# Mutations in a minibinder against a Streptomyces inositol monophosphatase family protein

An aspartate in a loop places a negative charge beside the largely hydrophobic strands and helices of this site. The target was an inositol monophosphatase family protein from Streptomyces, possibly a single domain, and the binder was an 80-residue minibinder.

Target sequence: YTALAGAGAFVDGRPLHVSRTGELGLGIVATSQARPDEDEGVVRRVGSSITAMLFDALVVRTSVPATLHLVNVAAGRIDAFWQFAGARADLLPGALLVTEAGGRISDTEGRPWTPQSDSFLAAAPALHAQAVATLSR

Starting binder: ETVTVTFPAGPNGEVIIVVHREGDDVTVVVILVEEDPDRHEETAEVELMTTFNLDDPDDRVEIEQTTENGVVTITLRLVN

Structure prediction before any mutation:
Amino acid sequence: YTALAGAGAFVDGRPLHVSRTGELGLGIVATSQARPDEDEGVVRRVGSSITAMLFDALVVRTSVPATLHLVNVAAGRIDAFWQFAGARADLLPGALLVTEAGGRISDTEGRPWTPQSDSFLAAAPALHAQAVATLSR
Amino acid sequence: ETVTVTFPAGPNGEVIIVVHREGDDVTVVVILVEEDPDRHEETAEVELMTTFNLDDPDDRVEIEQTTENGVVTITLRLVN
């Protein structure tokens, strides 16, 4: 298998694309768990975010690891992923993947994400603003 | 310039390759996704993340993927 590429995301040579889901109420969304030794404020923020999404999204999933969730966003299997804590530098490979698959990356307030950001959001572009609205309450 | 990574993969493993261009830099990420046979759960592991600096805006990344005896080899080469 040989290919030439200037940009994009591919699985075994086939392009990856995020979902076209346009309403959060039809969305499947996921987050990672906070560790028990996380700062209490981070743990509470994670809990509050899950509660907010339970009111707004169709399905909410929680599990580890973050990279698998980002693969699923890039493949259109889930519609959004967010995280408040954890090793933020580990999110960069998945963030590039979602970007090249046509998704939107930001912090949970919709600001540009960097490895120094306090939070992370990857979403299908049609859901991104709705996810920001839910997560920033 | 040529970068090569090798890693073992099961017969149902899928290799994801990301090519992200930002200005004069191209970053390539290689991710292996496969099922953990002991847990019946998928895993995703980053096998490589490397950046090429492009001297020429027309340069492209040539990607070669081969599998022999359950070992995947990815060769990345900057070409004009």
């Amino acid at each position: 298998y040989t290919a030439l590429a200037g940009a994009g995301a591919f699985v075994d040579g086939r392009p990856l694309h995020v979902s076209r889901t346009g309403e959060l109420g039809l969305g499947i969304v996921a987050t990672s768990q906070a560790r028990p030794d996380e700062d209490e404020g981070v743990v509470r923020r994670v809990g509050s975010s899950i509660t907010a999404m339970l009111f707004d999204a169709l399905v909410v999933r929680t599990s580890v690891p973050a990279t698998l969730h980002l693969v699923n966003v890039a493949a259109g299997r889930i519609d959004a992923f967010w995280q408040f804590a954890g090793a933020r530098a580990d999110l960069l490979p998945g963030a590039l993947l979602v970007t090249e698959a046509g998704g939107r990356i930001s912090d949970t307030e919709g600001r540009p994400w960097t490895p120094q950001s306090d939070s992370f959001l990857a979403a299908a572009p049609a859901l991104h603003a709705q996810a920001v609205a839910t997560l920033s309450r | 310039e040529t970068v090569t990574v090798t890693f073992p993969a099961g017969p149902n493993g899928e290799v994801i390759i990301v090519v992200h261009r930002e200005g004069d830099d191209v970053t390539v990420v290689v991710i292996l996704v496969e099922e953990d046979p002991d847990r019946h759960e998928e895993t995703a592991e980053v096998e490589l993340m490397t950046t090429f600096n492009l001297d020429d805006p027309d340069d492209r990344v040539e990607i070669e993927q081969t599998t022999e005896n359950g070992v995947v080899t990815i060769t990345l080469r900057l070409v004009n």

All structures and binding effects were computed, and none was tested experimentally. Each variant was built on and compared with the parent, the best design up to that point. Mutations always refer to the binder, whose second strand initially paired with the target backbone from G8 to D12.

## 1. E62L and E64S

In the fifth strand, E62 lay against target T2 and L4, while E64 grazed Y1 and T2. Judged against the parent, the pair conferred no predicted change in binding and was not kept. L62 retained only the L4 contact and S64 remained peripheral, suggesting that neither charge was essential.

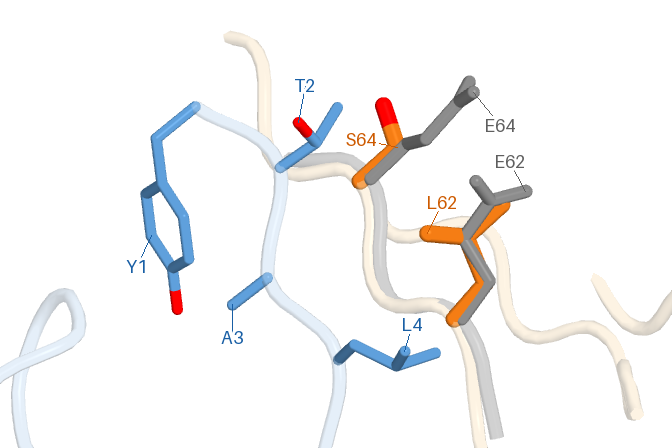
E62L and E64S near target Y1 to L4, with old side chains gray, new ones orange and target residues blue. In every panel, a dashed line is a polar contact in that particular model; the description keeps to bonds found in a majority of the models.

## 2. V18I and V19R

V18 rested on target L96, L97 and E100; V19 touched A5 and A7 and paired with the G8 backbone. The mutations left an equally good predicted binder and were not adopted. I18 kept the same partners, as suits a conservative substitution. R19 preserved the pairing and hydrogen-bonded to the target L4 backbone, perhaps offsetting hydrogen bonds lost elsewhere.

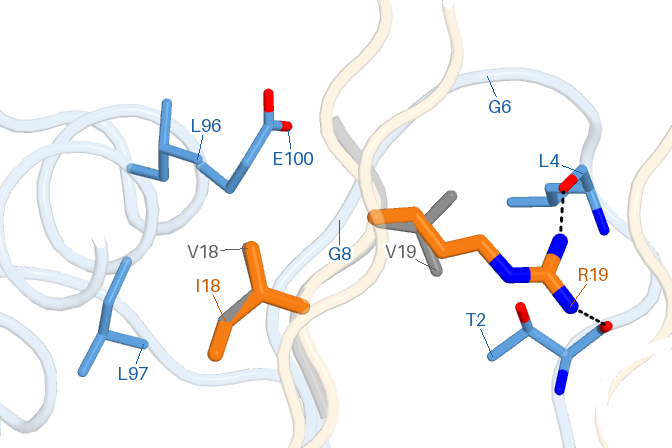
V18I and V19R with target L4, G6, G8, L96, L97 and E100.

## 3. E14P and I63M

E14 touched target V11 near the like-charged D12, and I63 paired with the A3 backbone. The binder bearing both mutations was predicted to engage the target about as tightly as the parent, which stayed. P14 kept V11 without the acidic charge, while M63 paired with T2 instead. Neighboring gains and losses may have balanced.

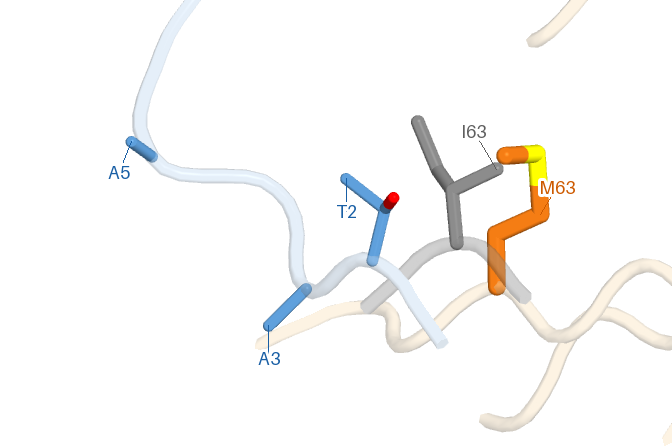
I63M beside target T2, A3 and A5.

## 4. H20E and Q65F

H20 contacted target L96 and hydrogen-bonded to E100; Q65 hydrogen-bonded to D12 and the Y1 backbone. The pair seemed to diminish predicted affinity greatly and was discarded. E20 set one carboxylate against another at target E100, and F65 touched Y1 without either hydrogen bond. Both changes plausibly contributed.

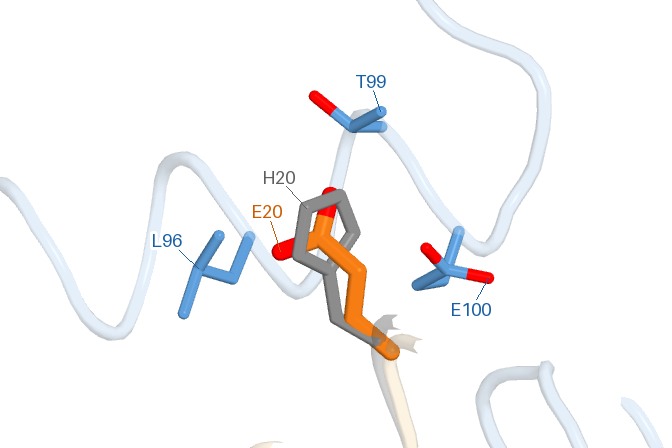
H20E near target L96, T99 and E100.

## 5. V18H, V19Q and A44H

The two valines lay in the pairing strand, and A44, in the fourth strand, met target T67 and L68. Relative to the parent, the mutations conferred greatly diminished predicted binding and were dropped. The complex could not be modeled reliably, so contacts offered no explanation. Larger, polar side chains may have fitted poorly against the target's leucines.

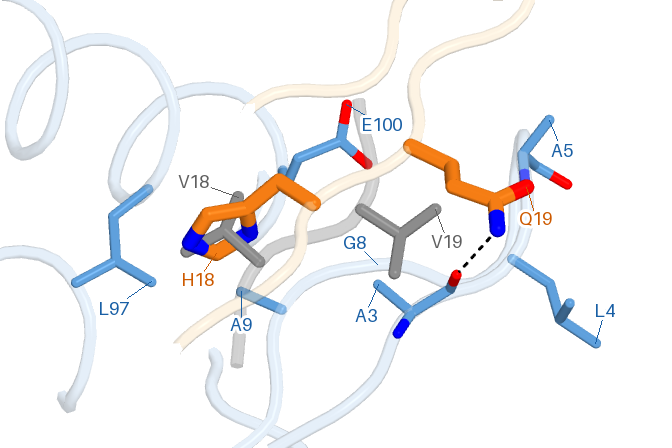
V18H and V19Q near target A5, G8, L97 and E100.

## 6. E62K and V79T

E62 contacted target T2 and L4, and V79, in the sixth strand, brushed L4. The mutations left predicted binding essentially unchanged, and the parent stood. Both new residues kept those contacts, suggesting that charge mattered little at position 62, which faced uncharged side chains.

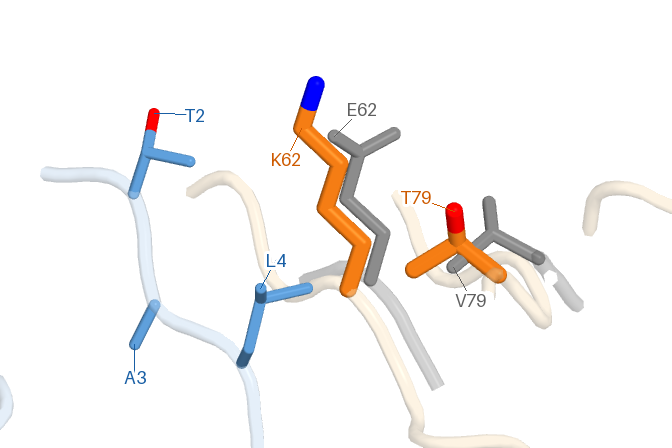
E62K and V79T beside target T2, A3 and L4.

## 7. I17P, V46S and E62F

I17 paired with the target F10 backbone, V46 touched P93, and E62 met T2 and L4. This variant was predicted to engage the target less tightly than the parent and was set aside. All three contacts persisted, but binder V15 lost its hydrogen bonds to target D12. Proline, which lacks a backbone NH, may have distorted the strand, although its effect was not isolated.

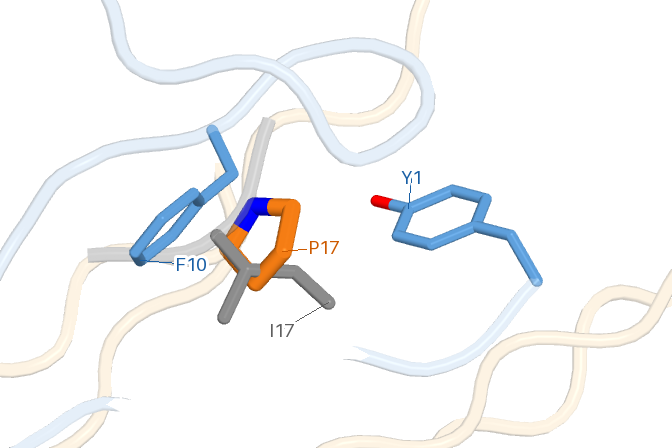
I17P with target Y1 and F10.

## 8. R60T, E64Y and Q65F

R60 skimmed target A5 and G6, E64 grazed Y1 and T2, and Q65 hydrogen-bonded to Y1 and D12. The combination appeared to lower predicted affinity and was not retained. T60 lost steady contact, Y64 stayed marginal, and F65 made only glancing contacts. As in variant 4, losing a polar partner for target D12 was a plausible cost.

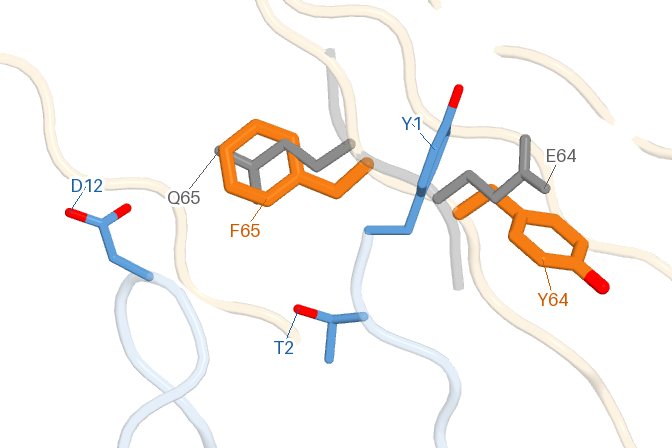
Q65F and E64Y near target Y1, T2 and D12.

## 9. E14R and R60K

E14 lay against target V11 near D12, and R60 was at the interface margin. Compared with the parent, the pair conferred no change in predicted binding and was not carried forward. K60 touched target A5. R14 kept V11 but approached target R77, possibly exchanging one repulsion for another.

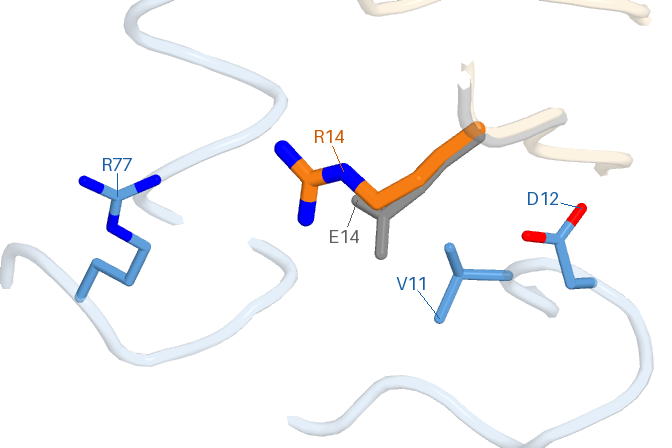
E14R among target V11, D12 and R77.

## 10. V19R and Q65R

V19 contacted target A5, A7 and the G8 backbone, while Q65 hydrogen-bonded to Y1 and D12. The mutations left a much stronger predicted binder, which became the parent. R65 formed a salt bridge with target D12, and R19 kept the G8 pairing while touching G6 and A7. Binder residues 61 and 62 lost contacts with the target's N-terminal segment. Because V19R had brought no gain alongside V18I, the salt bridge was the likelier cause, though Q65R was never tested alone.

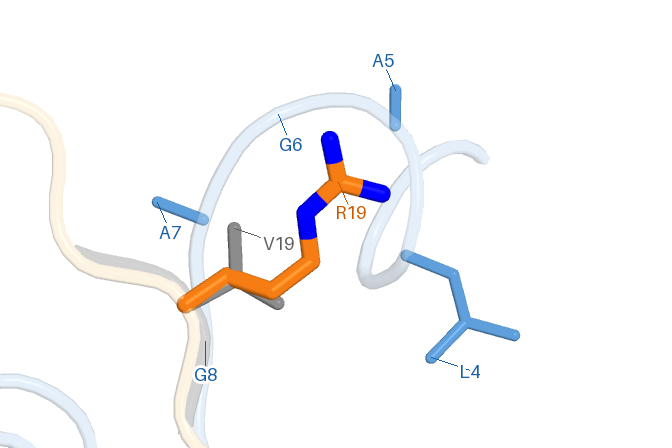
V19R along target L4 to G8.

## 11. E14I, I16V and V46L

E14 touched target V11, I16 bridged V11, L16 and V71, and V46 met P93. The binder bearing these mutations was predicted to engage the target far less tightly than the parent and was dropped. I14 and L46 kept their hydrophobic partners, but V16 exchanged all three for L97. The shorter side chain probably underfilled that cluster.

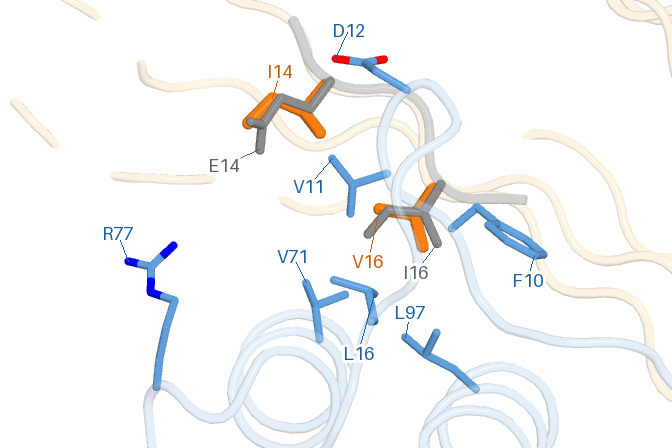
I16V and E14I with target V11, D12, L16, V71 and L97.

## 12. R19P and R65L

R19 paired with the target G8 backbone, and R65 formed the D12 salt bridge. The mutations seemed to reduce predicted affinity sharply and were discarded. P19, unable to donate a backbone hydrogen bond, only skimmed the target, and L65 had no stable contact. Either loss could have been responsible.

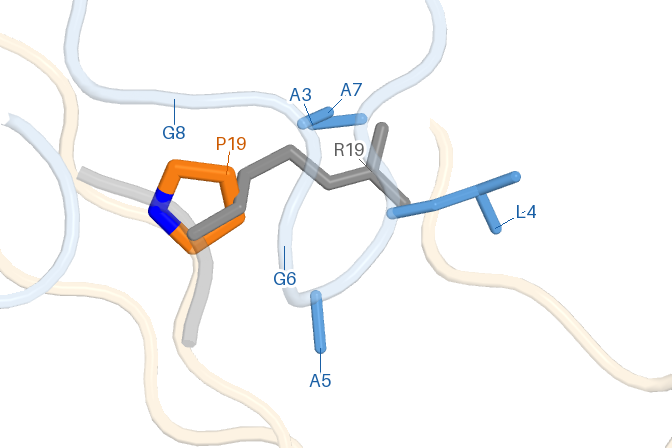
R19P beside target A3 to G8.

## 13. V15T and T75I

V15 hydrogen-bonded to target D12 through its backbone, whereas T75, in the sixth strand, had no persistent contact. Against the parent, the pair conferred no predicted change in binding and was not kept. T15 preserved those bonds, as expected of a main-chain interaction, and I75 remained outside the interface.

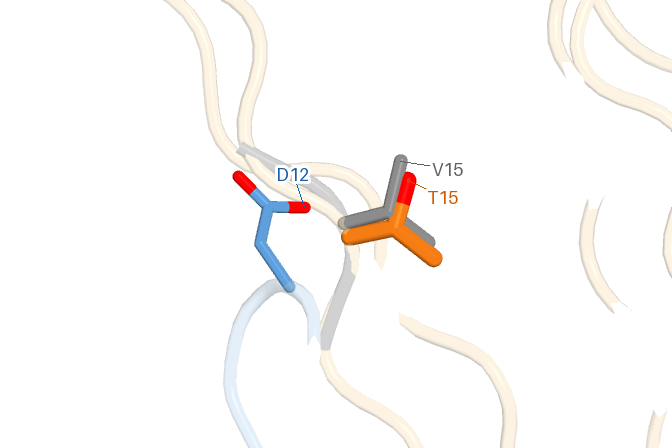
V15T beside target D12.

## 14. E14D, I17T and T27A

E14 touched target V11, I17 paired with F10, and T27, in the third strand, met L96. The mutations left a much weaker predicted binder and were not adopted. The binder shifted, and none of the three positions kept steady contact. Smaller side chains may have loosened the fit, but their effects could not be separated.

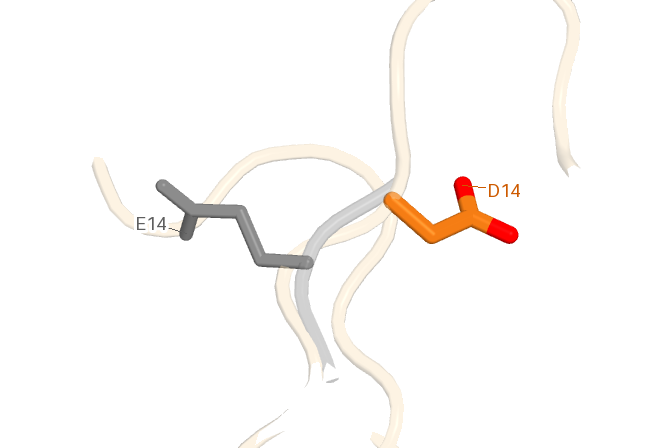
E14D, with the old binder superimposed on the new pose and no target residue close enough to draw.

## 15. E14R, V15T and L76P

E14 contacted target V11, V15 bonded to D12, and L76, in the sixth strand, lay outside the interface. This variant was predicted to engage the target more tightly than the parent and replaced it. R14 again touched V11 near target R77, T15 kept its bonds, and P76 made no lasting contact. The contacts did not explain the gain, and E14R and V15T had each appeared in a neutral variant.

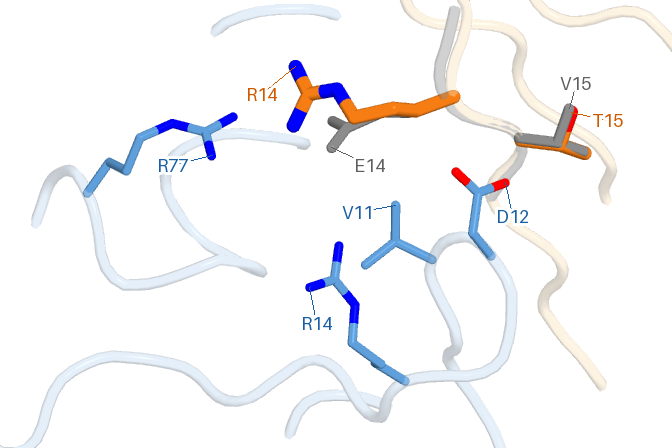
Binder mutations E14R and V15T with the target's V11, D12, R14 and R77.

## 16. T15V, V18I and M49T

T15 bonded to target D12, V18 lay against L96, L97 and E100, and M49, in the fourth strand, covered L92 and P93. The combination appeared to diminish predicted affinity greatly and was not retained. V15 and I18 preserved their contacts, whereas T49 only grazed P93. Since V15 and I18 had been tolerated earlier, losing methionine's hydrophobic reach was the likeliest cause.

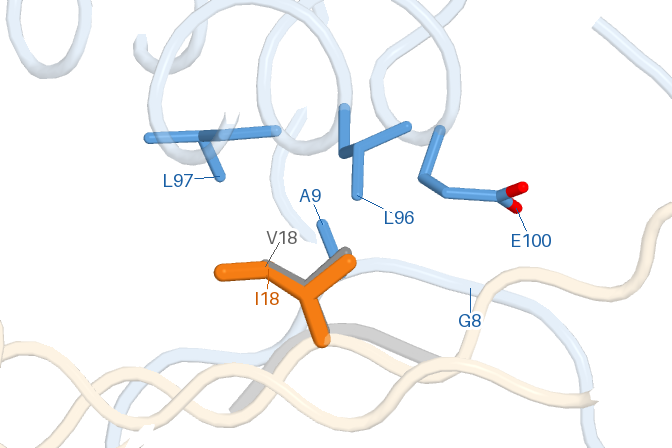
V18I with target G8, A9, L96, L97 and E100.

## 17. R14V, V18F and E42R

R14 touched target V11, V18 met the L96 helix, and E42, in the fourth strand, contacted L68 and formed a salt bridge with R77. Judged against the parent, the mutations conferred much weaker predicted binding and were dropped. V14 kept V11, but R42 faced target R77 with a like charge. F18 additionally reached A9, while binder R19 lost its G8 pairing. Repulsion and crowding may both have contributed.

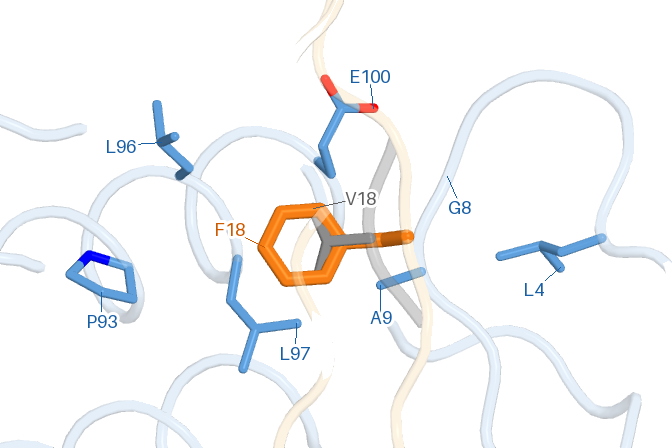
V18F among target G8, A9, P93, L96, L97 and E100.

## What the predictions favored

Variant 15 was the best design overall, with a confidently modeled interface and far better predicted binding than the start. It carried E14R, V15T, V19R, Q65R and L76P.

Final binder: ETVTVTFPAGPNGRTIIVRHREGDDVTVVVILVEEDPDRHEETAEVELMTTFNLDDPDDRVEIERTTENGVVTITPRLVN

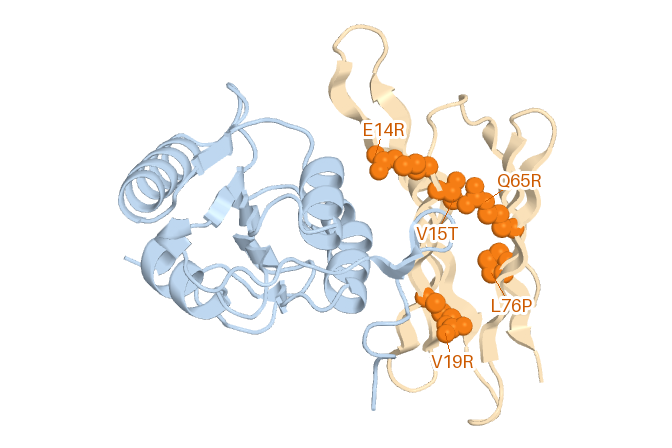
The final complex, with the target pale blue, the binder pale orange and side chains that differ from the start as orange spheres.

Because mutations were always combined, preferences at single positions remained inferences. The predictions favored an intact strand pairing binder positions 15, 17 and 19 with target D12, F10 and G8. They also favored well-sized hydrophobic side chains: isoleucine at 16 for target V11, L16 and V71, valine or possibly isoleucine at 18 for L96 and L97, and methionine at 49 for L92 and P93. Binder T27, V29, V33, A44 and V46 completed this surface.

Around it, the models preferred complementary polar partners: arginine at 65 for target D12, histidine at 20 for E100, and glutamate at 42 for R77. Positions 14, 62 and 64 were more permissive. The predictions argued against proline at 17 or 19, shorter side chains at 16 or 49, aromatic rings at 18, hydrophobic residues at 65, an acid at 20 and a base at 42.